Mutating an antibody Fv against a Streptosporangiales polyketide cyclase

Target, polyketide cyclase: MAEFEATRGMPAESMVVFGVASDVEIMDRWLPQGLSVHGSGPGTVEADGSLVPGDGRHEGLFRASEDQLRVEWGGRDHPDYSGWLQVADSAAGTSEVTVHISLLDEAQSGGRAEEVRELLDRSLDRLADEVQRRVSDAG

Starting Fv, with heavy (HC) and light (LC) chains each numbered sequentially: VH: EVQLVQSGAEVKKPGESLKISCKGSGYDFTEFDVGWVRQMPGKGLEWMGIIDRDGSDTRYSPSFQGQVTISADKSITTAYLQWSSLKASDTAMYYCARLTPSGTLEYWGQGTLVTVSS VL: DIVMTQTPLSSPVTLGQPASISCRSSQSPGLLGLDIEVSWLQQRPGQPPRLLIYDTRFRESGVPDRFSGSGAGTDFTLKISRVEAEDVGVYYCMQDTKYPYTFGGGTKVEIK

Backbone model:
């Protein structure tokens, strides 16, 4: 099992950032390339793409807690991967996002740790893009 | 609304210096990087370089390293592109653009035409 | 530097008909098979470039849905489902994944 974590400051207060990060309808815009996610019902999503085992649709569990500013996900059966995203307040009306993933399949994580870390960092950059778009559209 | 307003067209002679400007408005200038793009007459777009959002770090495309200076003055929300000695081959349209955190060129200035001729 | 190669150089199109523009990168995918992302820019005659598509497939706000982007690996495509008179101009792909950022050579779309 391999675990990866990335953290990035975000240019909005935590509730705005959580609203963006927990919005299933736009997750495709910031999730890593090779992962496509759509809502399929309460607490569930369908995932596909090159990072999803089996090349087909997979039903996953998805939980967003507004009280905790936390998103959690995992495979429905024994998860091939699992993860969470946490939003926290920081100074001056800004916030910080931490993403943590656990990869149970060594074929997906073996020898590629730096590439996975770069993927997470780029995904958080894209999340920041979507936060900025949300703020600009609201203005 | 987000706007990037560039300084007006310039007609110069070889050997002269020039500094053109790109003033950002409608957003927090210190939150976004600014990049510069050249378009020679009848040609495509060329990436020149970028200045980071706090104005402290500048990265040039290798083709433009040492040829121009990119700078910013955040107190007046303005980015600059500067030549110490112009050449006829510098005749082009120059655009500034604001980058998203991930590097997308989302907003563009109107362009500054620089003409360098004897 | 990553070279972005666009084809065709010119695309004359009858109004209401589709147009398709290709862009190919000189670099292979990374170790995970994850690709360079591209943006598509439109430059109408006498105007600055305008962002149409970011991260290969997402339309920028305010861009009509007749524009769509796709691609993976080294091959990327911009499609206009039904060309309108206002779509005349030059279209550029751009990669912003690896520095220095680089543009394709451009494709001129014009009405027959």
């Amino acid at each position: 099992m391999a675990e990866f974590e990335a953290t990035r400051g975000m240019p909005a207060e935590s509730m705005v950032v959580f609203g963006v990060a927990s919005d299933v309808e736009i997750m495709d815009r910031w999730l890593p390339q090779g992962l496509s996610v759509h809502g399929s019902g309460p607490g569930t999503v369908e995932a596909d793409g090159s990072l999803v085992p089996g090349d087909g649709r997979h039903e996953g569990l998805f939980r967003a807690s507004e009280d905790q500013l936390r998103v959690e996900w995992g495979g429905r059966d024994h998860p091939d991967y699992s993860g969470w995203l946490q939003v926290a307040d920081s100074a001056a009306g800004t916030s910080e996002v931490t993403v943590h993933i656990s990869l149970l399949d060594e074929a997906q994580s073996g020898g590629r740790a730096e590439e996975v870390r770069e993927l997470l960092d780029r995904s958080l950059d894209r999340l920041a893009d979507e936060v900025q778009r949300r703020v600009s559209d609201a203005g | 609304e987000v706007q990037l307003v560039q300084s007006g067209a310039e007609v110069k002679k070889p050997g002269e210096s020039l500094k053109i400007s790109c003033k950002g408005s409608g957003y927090d200038f210190t939150e976004f990087d600014v990049g510069w793009v050249r378009q020679m007459p009848g040609k495509g777009l060329e990436w020149m370089g970028i200045i980071d959002r706090d104005g402290s770090d500048t990265r040039y495309s290798p083709s433009f390293q040492g040829q121009v200076t990119i700078s910013a003055d955040k107190s007046i929300t303005t980015a600059y592109l500067q030549w110490s000695s112009l050449k006829a081959s510098d005749t082009a349209m120059y655009y500034c653009a604001r980058l998203t955190p991930s590097g997308t060129l989302e907003y563009w200035g109107q362009g500054t035409l620089v003409t360098v001729s004897s | 530097d990553i070279v972005m190669t666009q084809t065709p150089l010119s695309s004359p199109v009858t109004l209401g008909q589709p147009a398709s523009i290709s862009c190919r990168s000189s670099q292979s995918p990374g170790l995970l098979g994850l690709d360079i992302e591209v943006s598509w820019l439109q430059q109408r005659p006498g105007q600055p470039p305008r962002l149409l598509i970011y991260d290969t497939r997402f339309r920028e706000s305010g861009v009509p849905d007749r524009f769509s982007g796709s691609g993976a690996g080294t091959d990327f495509t911009l499609k206009i489902s039904r060309v309108e008179a206002e779509d005349v101009g030059v279209y550029y792909c751009m990669q912003d994944t690896k520095y220095p950022y680089t543009f394709g050579g451009g494709t001129k779309v014009e009405i027959k």

Every structure and binding effect described here is a computational prediction, not a measurement.

1. Q: Is HC P101F an upgrade? A: Yes, a large predicted upgrade. HC Pro101, in CDR-H3, rests against target Ala128 and Asp129. Phenylalanine keeps that footing, reaches target Asp125 and Gln132 on the same helix, and extends to Arg8 on a strand and Pro11 on a loop. Its backbone also hydrogen-bonds to Asp129, while LC Glu37 gains contact with target Gln33. The broad ring probably buries more surface, and replacing proline frees a backbone NH to donate a hydrogen bond. This variant becomes the working design.

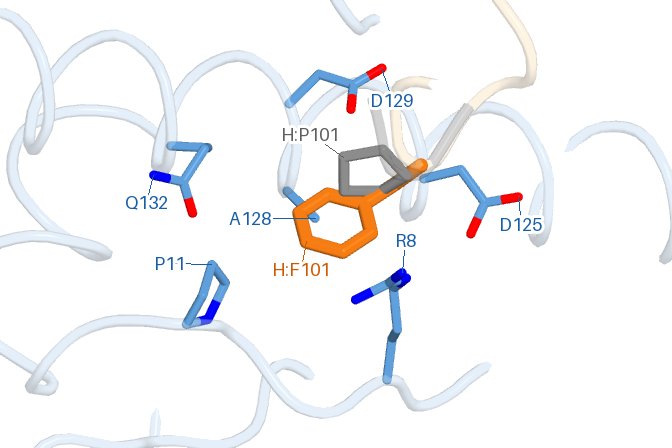
HC P101F beside target Arg8, Pro11, Asp125, Ala128, Asp129 and Gln132, with the old side chain gray, the new one orange and target residues blue. Dashes in these pictures mark polar contacts in a single prediction; a bond that most other predictions lack is treated as absent in the text.

2. Q: What happens to binding when the Fv carries LC T97N? A: Predicted binding stays level. LC Thr97, in CDR-L3, only grazes target Arg122, and asparagine does likewise. Exchanging small, neutral polar side chains seems to offer the arginine nothing new. The working design is unchanged.

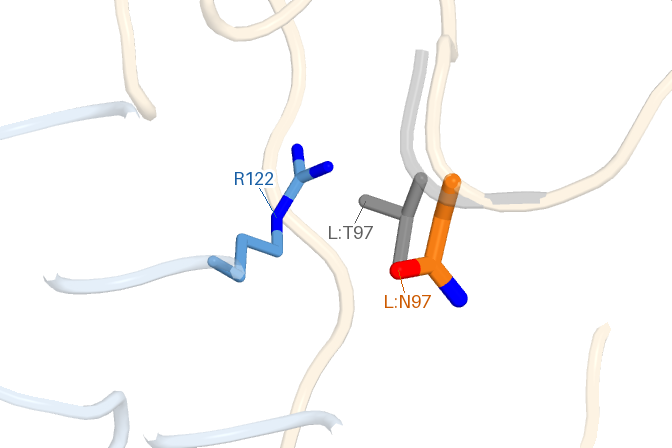
LC T97N beside target Arg122.

3. Q: Do HC F101V and LC L31I together make a weaker binder? A: Yes, a far weaker one is predicted. HC Val101 retains contact with target Arg8 and Asp125 and the backbone hydrogen bond to Asp129, but loses the ring's packing against Pro11, Ala128, Asp129 and Gln132. In CDR-L1, LC Leu31 brushes target Glu115, whereas isoleucine brushes Arg112. The lost ring is the likelier cause, although this variant cannot separate the mutations. Neither is kept.

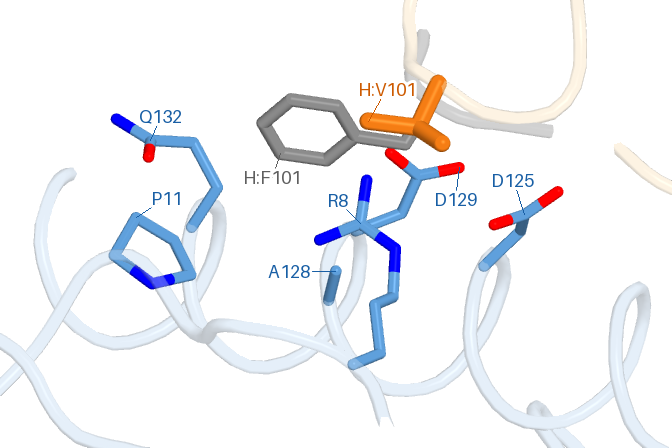
HC F101V with target Arg8, Pro11, Asp125, Ala128, Asp129 and Gln132.

4. Q: Would a variant with HC T100K and HC F101V bind better or worse than the working design? A: Far worse, by prediction. In the working design, HC Thr100 hydrogen-bonds to target Asp129, next to the patch covered by HC Phe101. The variant cannot be placed reliably on the target, so there are no new contacts to interpret. Lysine could in principle pair with an aspartate, but nothing here shows that it does, and its own effect is unknown. Both mutations are dropped.

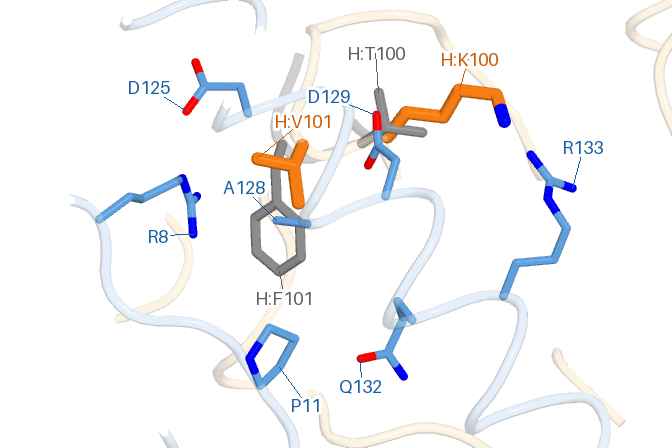
HC T100K and HC F101V with target residues including Arg8, Asp125, Asp129 and Arg133.

5. Q: Does HC F32W with HC F101V strengthen the hold on the target? A: No, modelled binding gets much weaker. In CDR-H1, HC Trp32 leans on target Gln132 just as phenylalanine does. HC Val101 contacts target Arg8, Asp125 and Asp129 and keeps its backbone hydrogen bond, but gives up Pro11, Ala128 and Gln132. HC Thr100 gains some packing against Asp129. The backbone bond apparently cannot stand in for the ring's coverage, though tryptophan's share is unresolved. The working design stands.

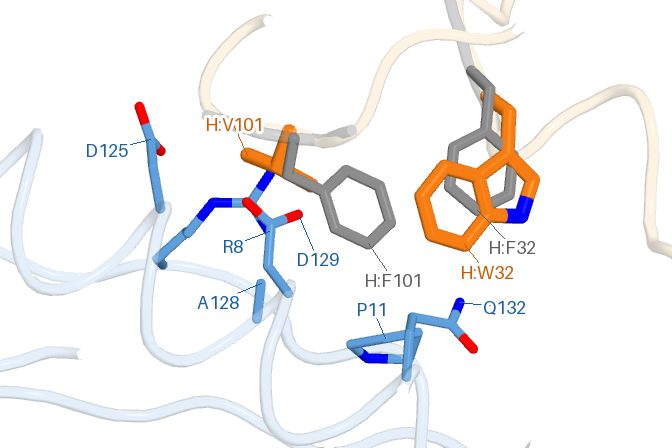
HC F32W and HC F101V with target residues including Pro11, Ala128, Asp129 and Gln132.

6. Q: What is the call on LC G33D with LC T97D: keep, cut or indifferent? A: Keep; predicted binding improves. LC Gly33, in CDR-L1, only skims target Gln33, while aspartate there forms a salt bridge with Arg112 on a target loop. LC Asp97 turns threonine's faint contact with target Arg122 into a salt bridge too. LC Leu31 settles against target Glu115 and Leu119, and HC Thr100 against Asp129. Matching carboxylates to arginines plausibly explains the gain, which belongs to the pair. Both mutations join HC P101F in the working design.

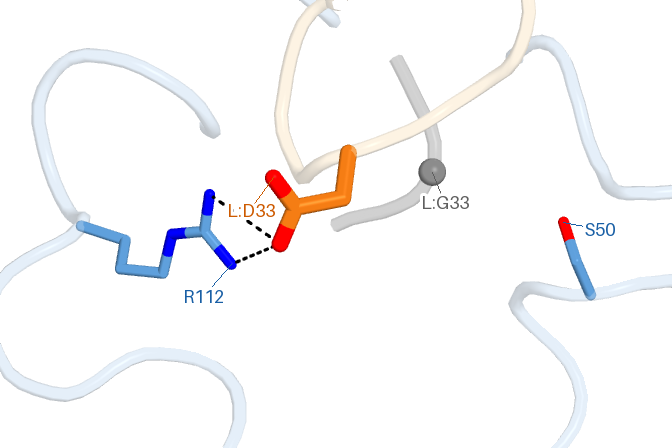
LC G33D with target Ser50 and Arg112.

7. Q: Is HC F101P with LC D97T an upgrade? A: No, a large predicted downgrade. Both mutations restore starting residues. HC Pro101 touches target Ala128, Asp129 and Gln132, but lacks phenylalanine's reach to Arg8, Pro11 and Asp125 and its backbone hydrogen bond. LC Thr97 reduces the salt bridge with target Arg122 to a glancing contact. Elsewhere, LC Leu31 leaves target Glu118 and Leu119, LC Leu32 gains target Leu51 but loses its backbone bond to Glu115, and LC Asp55 approaches the like-charged target Asp129. Variant 1 suggests that proline accounts for much of the loss. Neither reversion is kept.

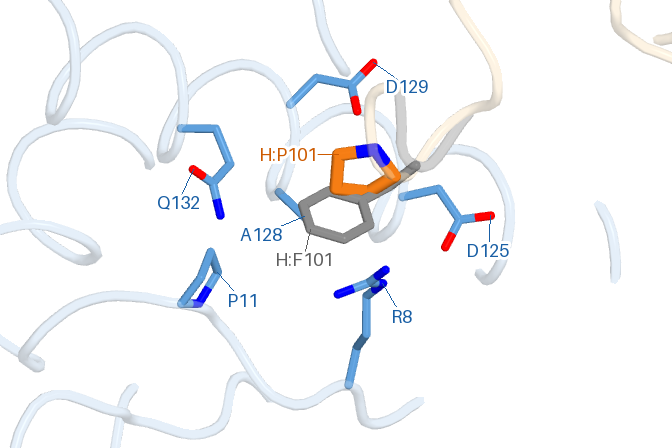
HC F101P with target Arg8, Pro11, Asp125, Ala128, Asp129 and Gln132.

8. Q: What happens to binding with LC G30K? A: It is predicted to deteriorate. LC Gly30 lightly touches target Glu115, and lysine finds no lasting partner despite that nearby acid. LC Leu32 loses its backbone hydrogen bond to Glu115, and HC Phe101 loses contact with target Arg8. Glycine may permit a CDR-L1 shape that lysine disfavors. The working design keeps glycine.

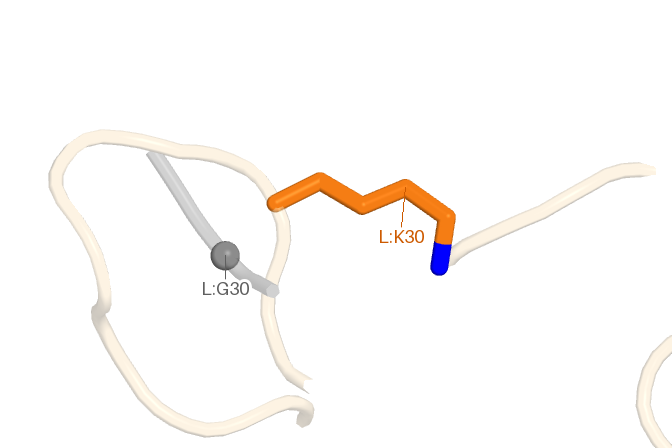
LC G30K, with no target residue close enough to be drawn.

9. Q: Do HC E106Q and LC D97N make this Fv a weaker binder? A: Not weaker, just about equivalent in the prediction. The salt bridges from HC Glu106, in CDR-H3, to target Arg133 and from LC Asp97 to target Arg122 both fade to marginal contacts. The contacts do not explain why this costs so little. One possibility is that these charge pairs barely repay the cost of shedding water. Neither mutation is adopted.

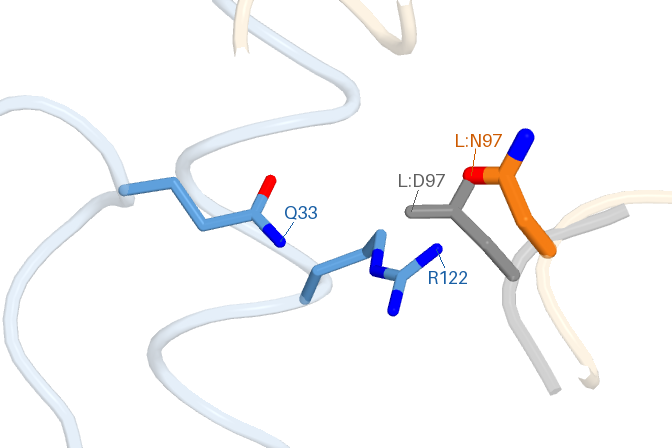
LC D97N with target Gln33 and Arg122.

10. Q: Would the HC D57T variant bind better or worse than the working design? A: Neither; it is expected to bind about the same. This CDR-H2 position makes no stable target contact as aspartate or threonine, which probably explains why removing its charge matters little. HC Asp57 stays.

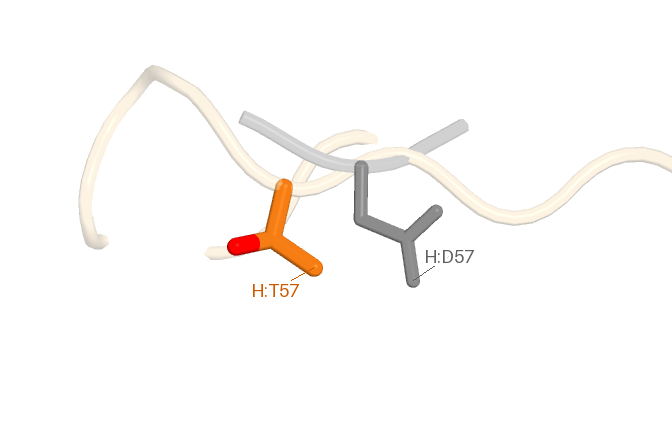
HC D57T, with no target residue near enough to be drawn.

11. Q: Does HC T104Q with LC D97N strengthen the hold on the target? A: No, computed binding stays roughly where it is. HC Thr104, in CDR-H3, has no regular target partner, and glutamine only just reaches target Asp129 and Arg133. LC Asn97 replaces the salt bridge to target Arg122 with a hydrogen bond, while HC Thr100 loses its hydrogen bond and packing with Asp129. Together with variant 9, this suggests that LC position 97 need not be charged in this design. The working design is unchanged.

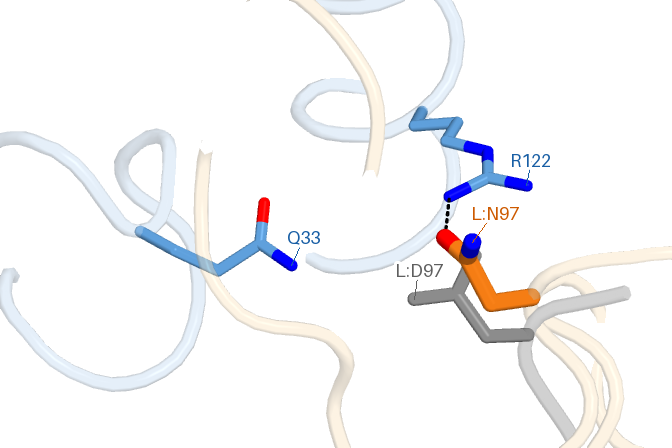
LC D97N beside target Gln33 and Arg122.

12. Q: Keep, cut or indifferent on HC E31Q? A: Indifferent; predicted binding is flat. HC Glu31, in CDR-H1, grazes target Pro11, and glutamine makes no persistent contact. So faint a touch probably contributes little. The mutation is not carried forward.

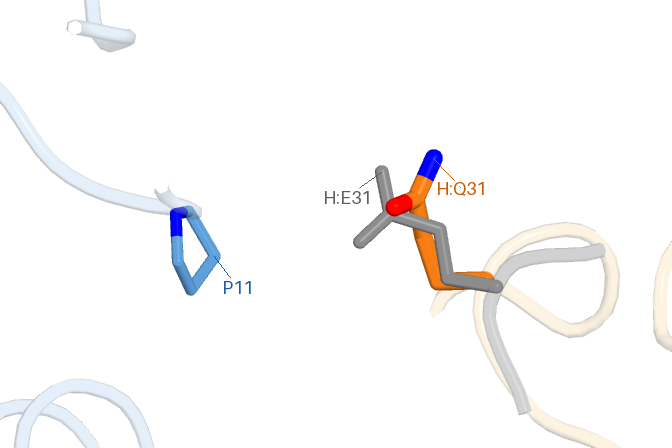
HC E31Q with target Pro11.

13. Q: Is LC L31I an upgrade? A: No, more of a predicted sidegrade. Leucine and isoleucine both lie along target Glu115, Glu118, Leu119 and Arg122, although HC Thr100 loses its packing against target Asp129. Either hydrophobic side chain seems to suit this helical face, where even the charged residues offer nonpolar stems. This supports blaming HC F101V in variant 3, though the surrounding design differs. LC Leu31 stays.

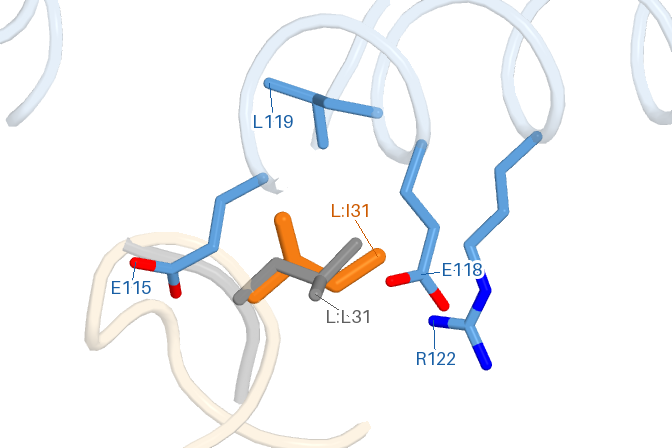
LC L31I with target Glu115, Glu118, Leu119 and Arg122.

14. Q: What happens to binding when the Fv carries HC E31D? A: It is expected to stay level. The shorter aspartate keeps the charge but loses glutamate's slight contact with target Pro11. As in variant 12, that contact appears dispensable. The working design retains HC Glu31.

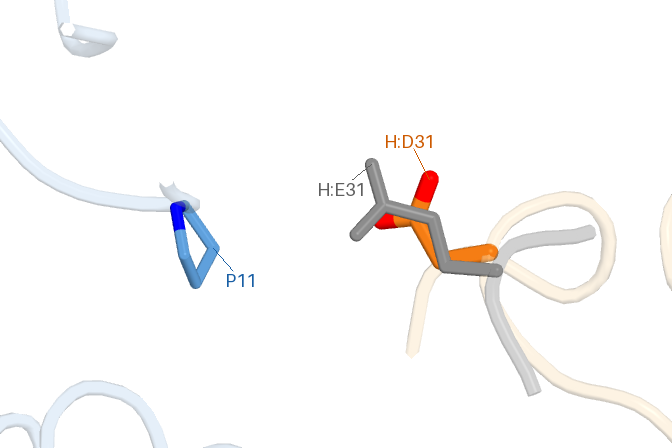
HC E31D with target Pro11.

15. Q: Do LC L31R and LC L34D make a weaker binder? A: Yes, a weaker one is predicted. LC Arg31 abandons leucine's packing along target Glu115, Glu118, Leu119 and Arg122, making a backbone hydrogen bond to Arg112 instead. LC Leu34 nestles against target Gln33, Leu51 and Leu119, whereas aspartate scarcely reaches Gln33. LC Leu32 gains target Leu51 but loses its backbone bond to Glu115, and LC Asp33 loses its salt bridge to Arg112. Charged residues probably suit this partly nonpolar surface poorly and shift CDR-L1, though neither mutation can be blamed alone. Both are dropped.

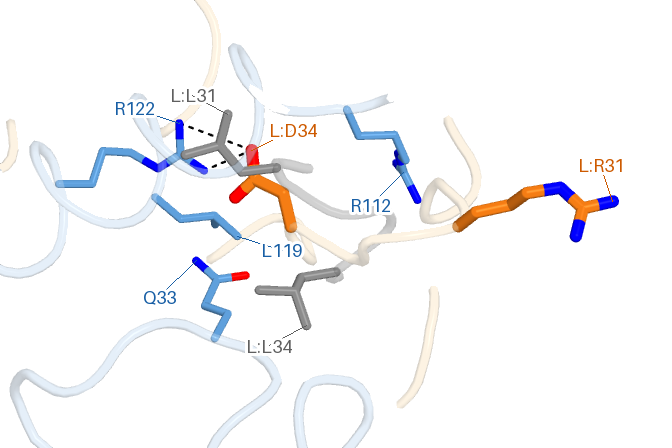
LC L31R and LC L34D, with the old binder laid onto the new pose, beside target Gln33, Arg112, Leu119 and Arg122.

The best design overall is variant 6, carrying HC P101F, LC G33D and LC T97D. It is predicted to bind far better than the starting Fv, and its interface is modelled with confidence.

Final sequence: VH: EVQLVQSGAEVKKPGESLKISCKGSGYDFTEFDVGWVRQMPGKGLEWMGIIDRDGSDTRYSPSFQGQVTISADKSITTAYLQWSSLKASDTAMYYCARLTFSGTLEYWGQGTLVTVSS VL: DIVMTQTPLSSPVTLGQPASISCRSSQSPGLLDLDIEVSWLQQRPGQPPRLLIYDTRFRESGVPDRFSGSGAGTDFTLKISRVEAEDVGVYYCMQDDKYPYTFGGGTKVEIK

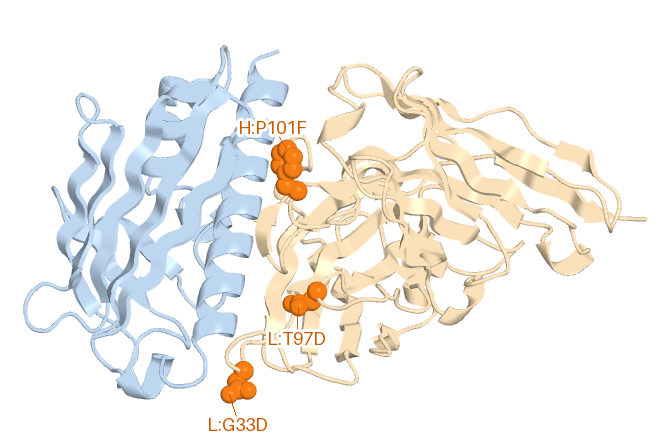
The whole final complex, with the target pale blue, the binder pale orange and side chains that differ from the start as orange spheres.

What does this target want from a binder? The predictions most clearly favor a broad aromatic side chain at HC position 101, where phenylalanine spans from target Arg8 and Pro11 to the helix around Asp129. They also favor a hydrophobic CDR-L1, with leucine or isoleucine at LC position 31 and leucine at LC position 34 facing target Leu119. Aspartates at LC positions 33 and 97, opposite target Arg112 and Arg122, are favored as a pair, although asparagine at LC position 97 appears tolerable once LC Asp33 is present. HC positions 31, 57, 104 and 106 seem indifferent to the substitutions tried.

The predictions argue against proline or valine at HC position 101, lysine in place of LC Gly30, and putting charges at LC positions 31 and 34 together.